Minibinder design against an archaeal PadR family transcriptional regulator

Target sequence: MTNEKNRFCKSPDCCNMKGMLQFLIMFILSKEPMNGSQIADEIGRRRGDKPTPGTIYPALKELSKKHIINSTEEGKQKIYSLTDLGKEGLVECKAWFKQVFGDILQ

Starting binder: SVRALLREARRLFNRLKELFDNPDIREIRRLKRELKRLDRKLRRAKDRSPEIREYLEIVEWMLAFIDMLEEEAEEAEEAAEAAAQ

Predicted structure:
């Protein structure tokens, strides 16, 4: 049944359509630690659409709650970094996306 | 037309799938440019059909993954160049 193959386009929580912002944050932090403003700037540079503080900081808070990222304080700034769990999450996102591509090819 | 846009998205997806297994930095960069053009076309057409909006999201995911492939391929070339010295 075609619906069974395409039933959810299911992903880990970090990789669904609402999770694109979370994926981008994780990928950017896989390269180096950054503060929230730097992450927003990098998303804007890559995608042409910089997330607002009202968009990015809730995403950072959620990723921290899930232990996907950590933060440390340097002066008055929080510096975020990707955890080992976050690195595993990136691998899961890549695998999920490869599966979804199979459904497109039918 | 809508169908032409969706066929282009599928064609670009097939090329991205090949690059996961056989990375090639020149093809990655070429595909990235084509995806950016398709993204713009889909954005201009997104109100014509829910299917276009669905494919726009898929193309934006393809752009996210091709950025990652590009950086991985660049790192592999730097490593190969360093080893050859």
């Amino acid at each position: 049944m075609t619906n069974e193959k395409n039933r959810f386009c299911k992903s880990p929580d970090c990789c669904n359509m609402k999770g694109m912002l979370q994926f981008l944050i994780m990928f950017i932090l896989s390269k180096e630690p950054m503060n929230g403003s730097q992450i927003a700037d990098e998303i804007g540079r890559r995608r042409g659409d910089k997330p607002t503080p009202g968009t990015i900081y809730p995403a950072l808070k959620e990723l921290s709650k899930k232990h996907i990222i950590n933060s440390t304080e340097e002066g008055k700034q929080k510096i975020y970094s990707l955890t080992d769990l976050g690195k595993e999450g990136l691998v899961e996102c890549k695998a999920w996306f490869k599966q979804v591509f199979g459904d497109i090819l039918q | 037309s809508v169908r032409a846009l969706l066929r282009e998205a599928r064609r670009l997806f097939n090329r991205l799938k090949e690059l996961f297994d056989n990375p090639d930095i020149r093809e990655i960069r070429r595909l990235k440019r084509e995806l950016k053009r398709l993204d713009r076309k889909l954005r201009r057409a997104k109100d014509r059909s829910p299917e276009i909006r669905e494919y726009l999201e898929i193309v934006e995911w393809m752009l996210a993954f091709i950025d990652m492939l590009e950086e991985e391929a660049e790192e592999a070339e730097e490593a190969a160049e360093a080893a050859a010295q």

All structures and binding outcomes here are computed predictions, not measurements.

1. The F13M, N14W, W61A, D67E variant is predicted to bind about as well as the starting design, which remains the incumbent. In the binder's third helix, Trp61 lies against target Cys15, Gly19, Met20, Phe23, Trp96 and Phe97, whereas alanine reaches only Met20 and Phe97. Gains elsewhere may offset this: binder Met13 adds target Ile104, Trp14 rests more fully on target Leu105, and Glu67 adds target Phe27 while keeping the salt bridge to Arg46.

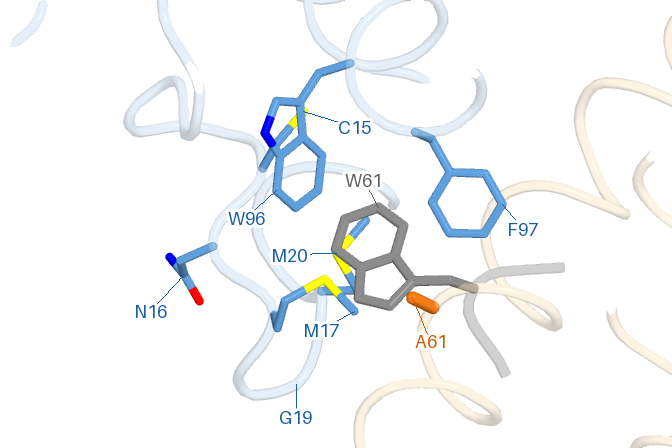
W61A beside target Met20, Trp96 and Phe97, with the old side chain in gray, the new one in orange and target residues in blue. Throughout, dashed lines are the polar contacts of just the one model drawn; some don't hold up in repeat predictions, and the text doesn't count them.

2. Introduced into the binder, A9V, K41G, E57F and F65M give an improved predicted affinity, and this variant becomes the incumbent. Binder Val9, in the first helix, reaches target Leu105, which alanine did not. Binder Phe57 brushes target Cys15, Met17, Met20 and Phe101, where glutamate only grazed Met20. Binder Met65 keeps target Phe23, Cys93 and Phe97 but gives up Lys94, and position 41 stays off the interface. Wider nonpolar coverage may explain the gain, though no edit is isolated.

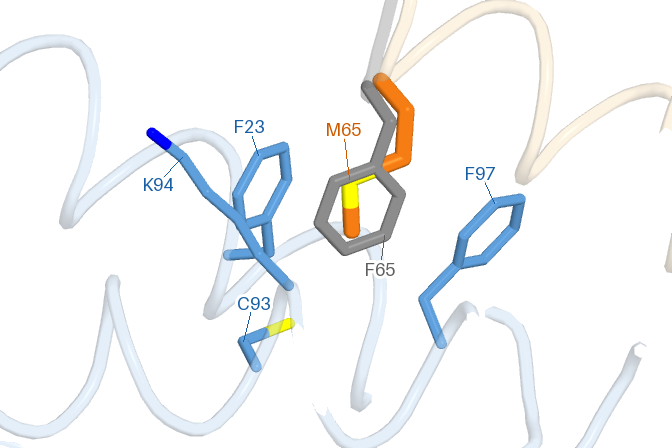
F65M with target Phe23, Cys93, Lys94 and Phe97.

3. Following K17R, E60A and E75Q, predicted binding is essentially unaltered, and the incumbent stays. Binder Arg17 leans on target Lys98 as lysine did. Binder Ala60 still meets target Met20 and trades the salt bridge with Arg47 for a hydrogen bond from its own backbone. Binder Gln75 loses the salt bridge to target Lys31. Neither charge pair appears essential here.

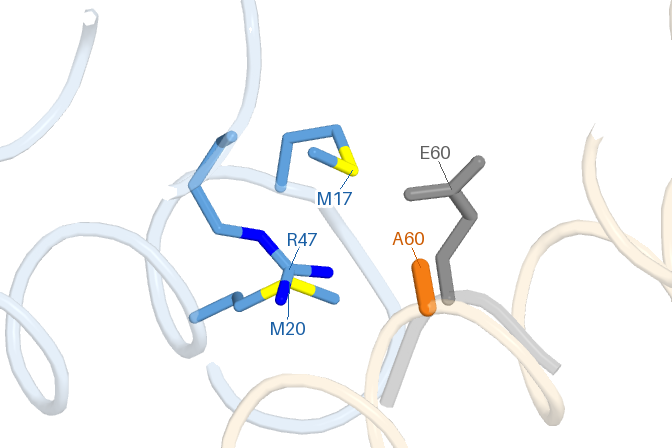
E60A with target Met17, Met20 and Arg47.

4. The predicted change in binding for L16E, I58V and E72W is a decrease, so the edits are dropped. Binder Glu16 puts a charge against the ring of target Phe97, previously met by leucine. The shorter Val58 keeps target Phe101 but loses Leu105, and Trp72 replaces a salt bridge to target Lys94 with glancing contacts there and at Phe27. Any of these could contribute.

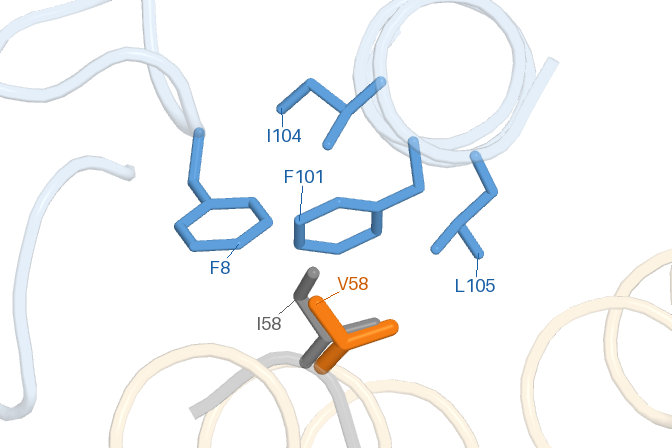
I58V with target Phe101, Ile104 and Leu105.

5. The outcome of L16R and E72D is a large predicted loss of binding, and the incumbent is kept. The variant cannot be placed reliably on the target, so only the old contacts offer clues. Binder Leu16 touches target Phe97, a nonpolar setting that probably suits arginine no better than glutamate. Aspartate at binder position 72 may also be too short to reach target Lys94.

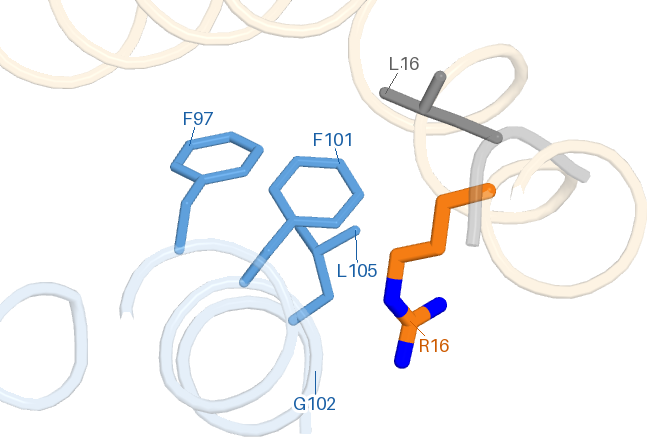
L16R with target Phe97, Phe101 and Leu105.

6. Against the incumbent, the F20Y, E60W, M62V variant is predicted to bind far more weakly and is set aside. Its placement is uncertain. In the incumbent, binder Phe20 and Met62 both meet target Phe97, and Glu60 sits by target Met20 and Arg47. Since alanine was tolerated at position 60, tryptophan's bulk is a likelier problem than the lost charge, but the added hydroxyl at 20 or the branched valine at 62 could also be responsible.

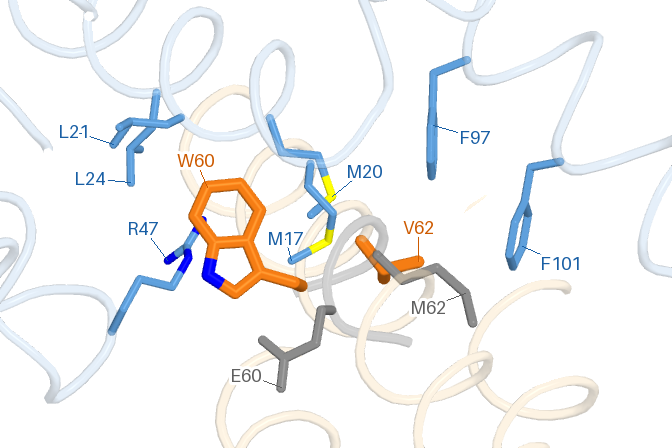
E60W and M62V with target Met20, Arg47, Phe97 and Phe101.

7. Made together, W61Y and M65F compromise the predicted affinity, and neither is kept. Binder Tyr61 hydrogen-bonds to the backbone of target Cys14 and Met20, but gives up tryptophan's contacts with Phe23, Cys93 and Trp96. Binder Phe65 regains target Lys94. The hydrogen bonds may not repay the lost nonpolar surface, although alanine at 61 was tolerated in variant 1, so the return to phenylalanine at 65 may matter too.

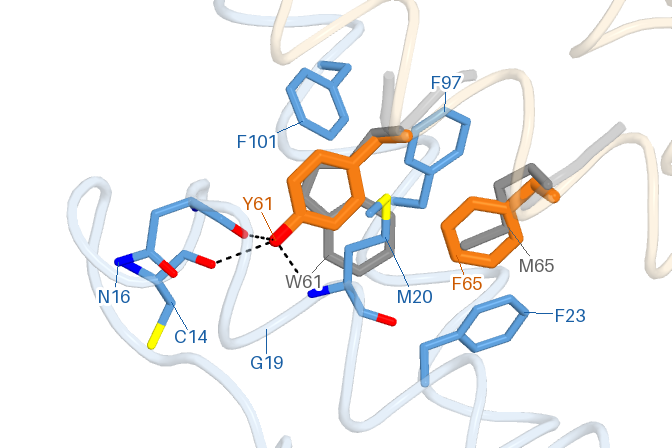
W61Y and M65F with target Cys14, Met20, Phe23 and Phe97.

8. With F13M, D21S and M62Q, predicted binding is reduced, and the incumbent stands. No dependable arrangement of the complex emerges. In the incumbent, binder Phe13 spans target Phe97, Lys98, Phe101, Gly102 and Leu105, while Asp21 only skims Lys98. F13M was also part of the neutral first variant, which casts some suspicion on the polar glutamine replacing binder Met62 beside target Phe97.

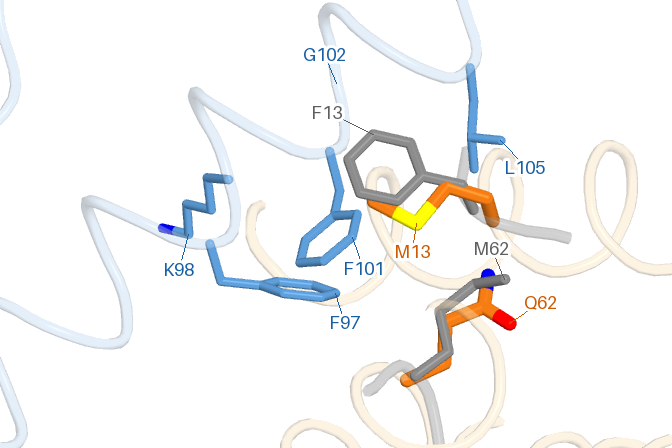
F13M and M62Q with target Phe97, Lys98, Phe101 and Leu105.

9. For F13L, F57N, I58K and A64Y, the predicted change in binding is a steep decrease, and all are discarded. The docking is too uncertain to give new contacts. Binder Phe13, Phe57 and Ile58 all border target Phe101, and the edits make them smaller, polar and charged respectively, probably a poor match for that ring. Tyrosine may also crowd the space binder Ala64 occupies by target Met20 and Phe23.

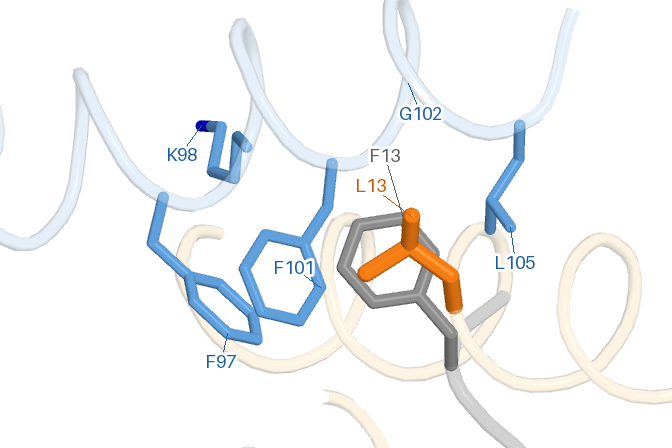
F13L with target Phe97, Phe101 and Leu105.

10. The outcome of E54L and A64V is a large predicted gain in binding, making this variant the incumbent. Binder Val64 keeps alanine's contacts with target Met20 and Phe23 and extends to Leu24 and Arg47, plausibly filling spare room. Binder Leu54 only grazes target Ile104, as glutamate did, but removes a charge beside that nonpolar residue. Binder Leu6 also comes to rest on target Leu105. The contacts point toward Val64, though the two edits are not separated.

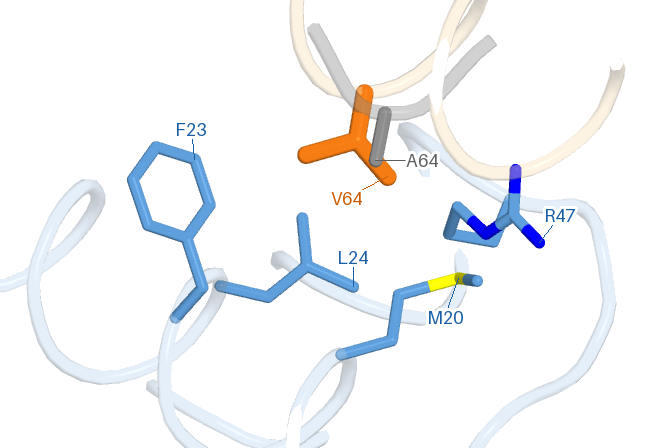
A64V with target Met20, Phe23, Leu24 and Arg47.

11. The R3E, M68S variant and the incumbent are predicted to bind about equally, so the incumbent is retained. Binder position 3 stays clear of the target with either charge. Binder Ser68 keeps methionine's contacts with target Phe23 and Phe27 and loses Lys94, which binder Met65 picks up. A long side chain seems unnecessary at 68.

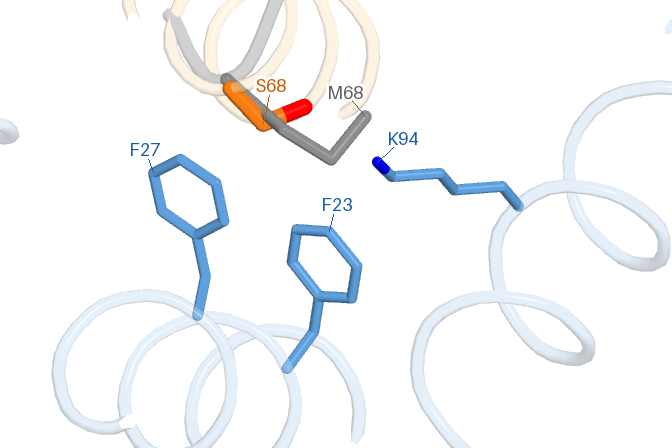
M68S with target Phe23, Phe27 and Lys94.

12. Introducing F13L, F57L and M68W severely compromises the predicted affinity, and the variant is dropped. It finds no convincing position on the target. In the incumbent, binder Phe57 covers target Cys15, Asn16, Met17, Met20 and Phe101, and Phe13 meets Phe101 too. Leucines stay nonpolar but may be too small to replace these rings, while tryptophan at binder position 68 may be too large beside target Phe23 and Phe27.

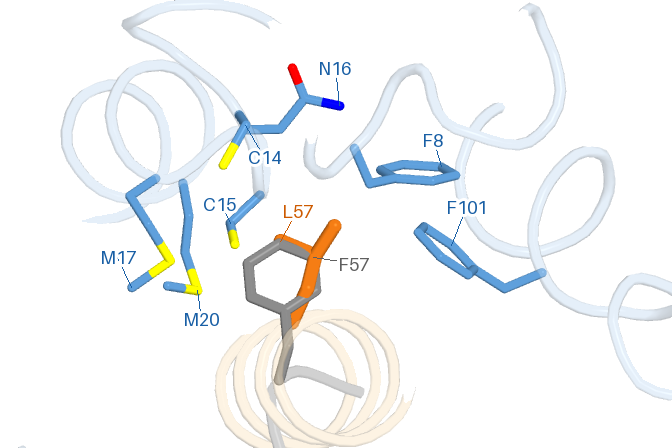
F57L with target Cys15, Asn16, Met17, Met20 and Phe101.

13. Following D21Y, L54E and W61R, predicted binding is sharply reduced, and the incumbent remains. The modelled complex is unreliable. Arginine brings a charge to the site binder Trp61 fills among target Met20, Phe23, Trp96, Phe97 and Phe101, which is probably costlier than shrinking the side chain. L54E also undoes part of variant 10, and Tyr21 removes an acid near target Lys98.

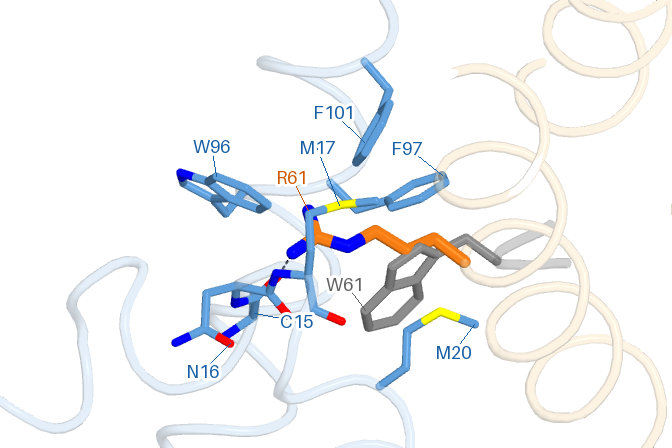
W61R with target Met20, Trp96, Phe97 and Phe101.

14. The predicted change in binding for R10K, E60G and M65F is a large decrease, so none is carried forward. Binder Lys10 loses arginine's hydrogen bond to the backbone of target Leu105. Binder Gly60 loses the salt bridge to target Arg47, hardly reaches Met20 and, unlike alanine, may loosen the helix. Although binder Phe65 adds target Cys93 and Lys94, Val64 slips off target Leu24 and Arg47, and Leu6 off Leu105. The contacts gained in variant 10 thus disappear, which may explain the size of the drop.

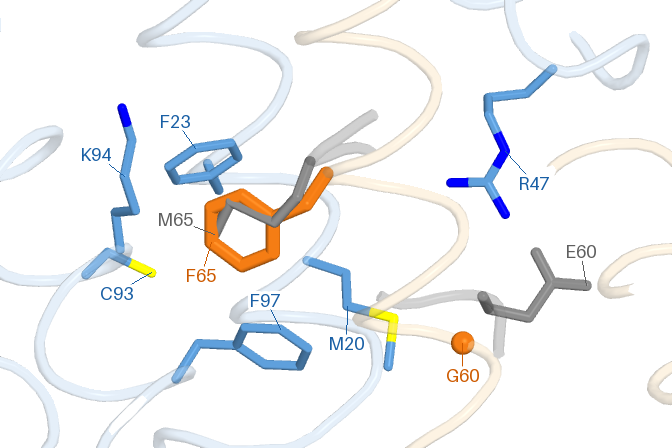
M65F and E60G with target Met20, Phe23, Arg47 and Phe97.

15. The outcome of L6M and V64F is a predicted loss of binding, and the incumbent is kept. Binder Met6 does not hold leucine's contact with target Leu105. Binder Phe64 keeps target Met20, Phe23 and Leu24 but loses Arg47. Nearby, binder Phe57 and Glu60 both leave target Met20, and Phe57 also leaves Met17, suggesting that the larger ring pushes its neighbors away.

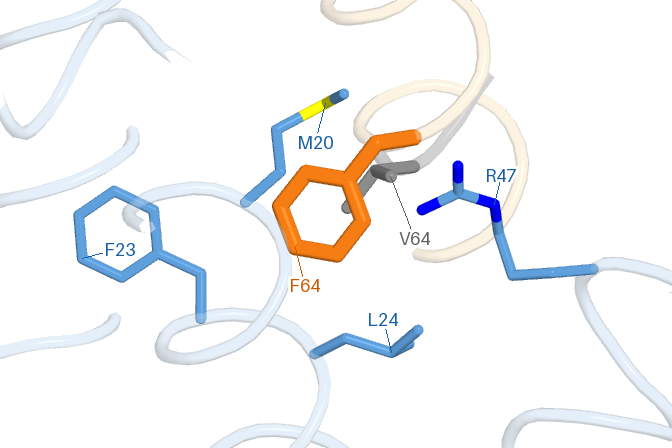
V64F with target Met20, Phe23, Leu24 and Arg47.

16. Compared with the incumbent, the F20M, L35I, M68S variant is predicted to bind more tightly and takes its place. Binder Met20 keeps phenylalanine's contacts with target Phe97 and Lys98 and adds Lys94, which Ser68 gives up. Position 35, in the second helix, stays away from the target. Binder Asp21 gains a salt bridge to target Lys98, and Glu72 and Glu75 settle against target Phe27 and Lys31, while Asp67 loses its bridge to target Arg46. M68S was part of the neutral variant 11, so F20M is a plausible but unproven source of the gain.

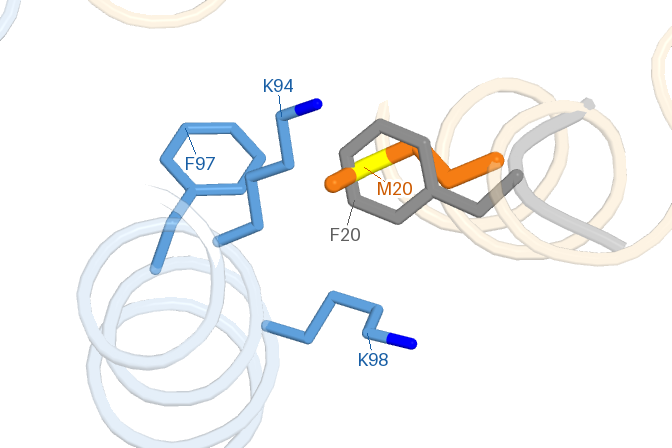
F20M with target Lys94, Phe97 and Lys98.

Variant 16 is the best design overall and is predicted to bind far better than the start, with a confidently modelled interface. It carries A9V, F20M, L35I, K41G, E54L, E57F, A64V, F65M and M68S.

Final binder: SVRALLREVRRLFNRLKELMDNPDIREIRRLKREIKRLDRGLRRAKDRSPEIRLYLFIVEWMLVMIDSLEEEAEEAEEAAEAAAQ

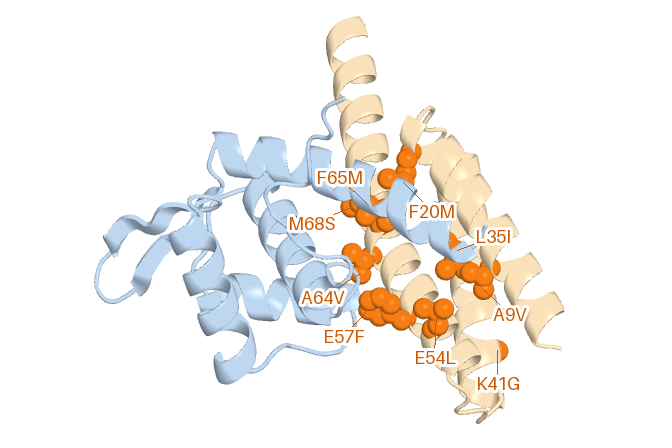
The final complex, with the target in pale blue, the binder in pale orange and side chains that differ from the start as orange spheres.

The predictions favor a binder that covers the target's nonpolar surface, around Met20, Phe23, Phe97, Phe101 and Leu105, with its first and third helices. Aromatic rings at binder positions 13, 57 and 61 give broad coverage, supported by Val9, Leu16, Ile58 and flexible methionines at 20 and 65. Position 64 seems to suit a compact nonpolar residue such as valine, and serine suffices at 68. Around this core, binder Arg10 hydrogen-bonds to the backbone of target Leu105, and binder Asp21, Glu60, Glu71, Glu72 and Glu75 pair with target Lys98, Arg47, Arg46, Lys94 and Lys31 respectively, though the charges at 60 and 75 appear dispensable.

The predictions disfavor charges at binder positions 16, 58 and 61, leucine at 13, bulky rings at 60, 64 and 68, glycine at 60 and a return to phenylalanine at 65. Because every variant combines edits, each of these preferences is an inference.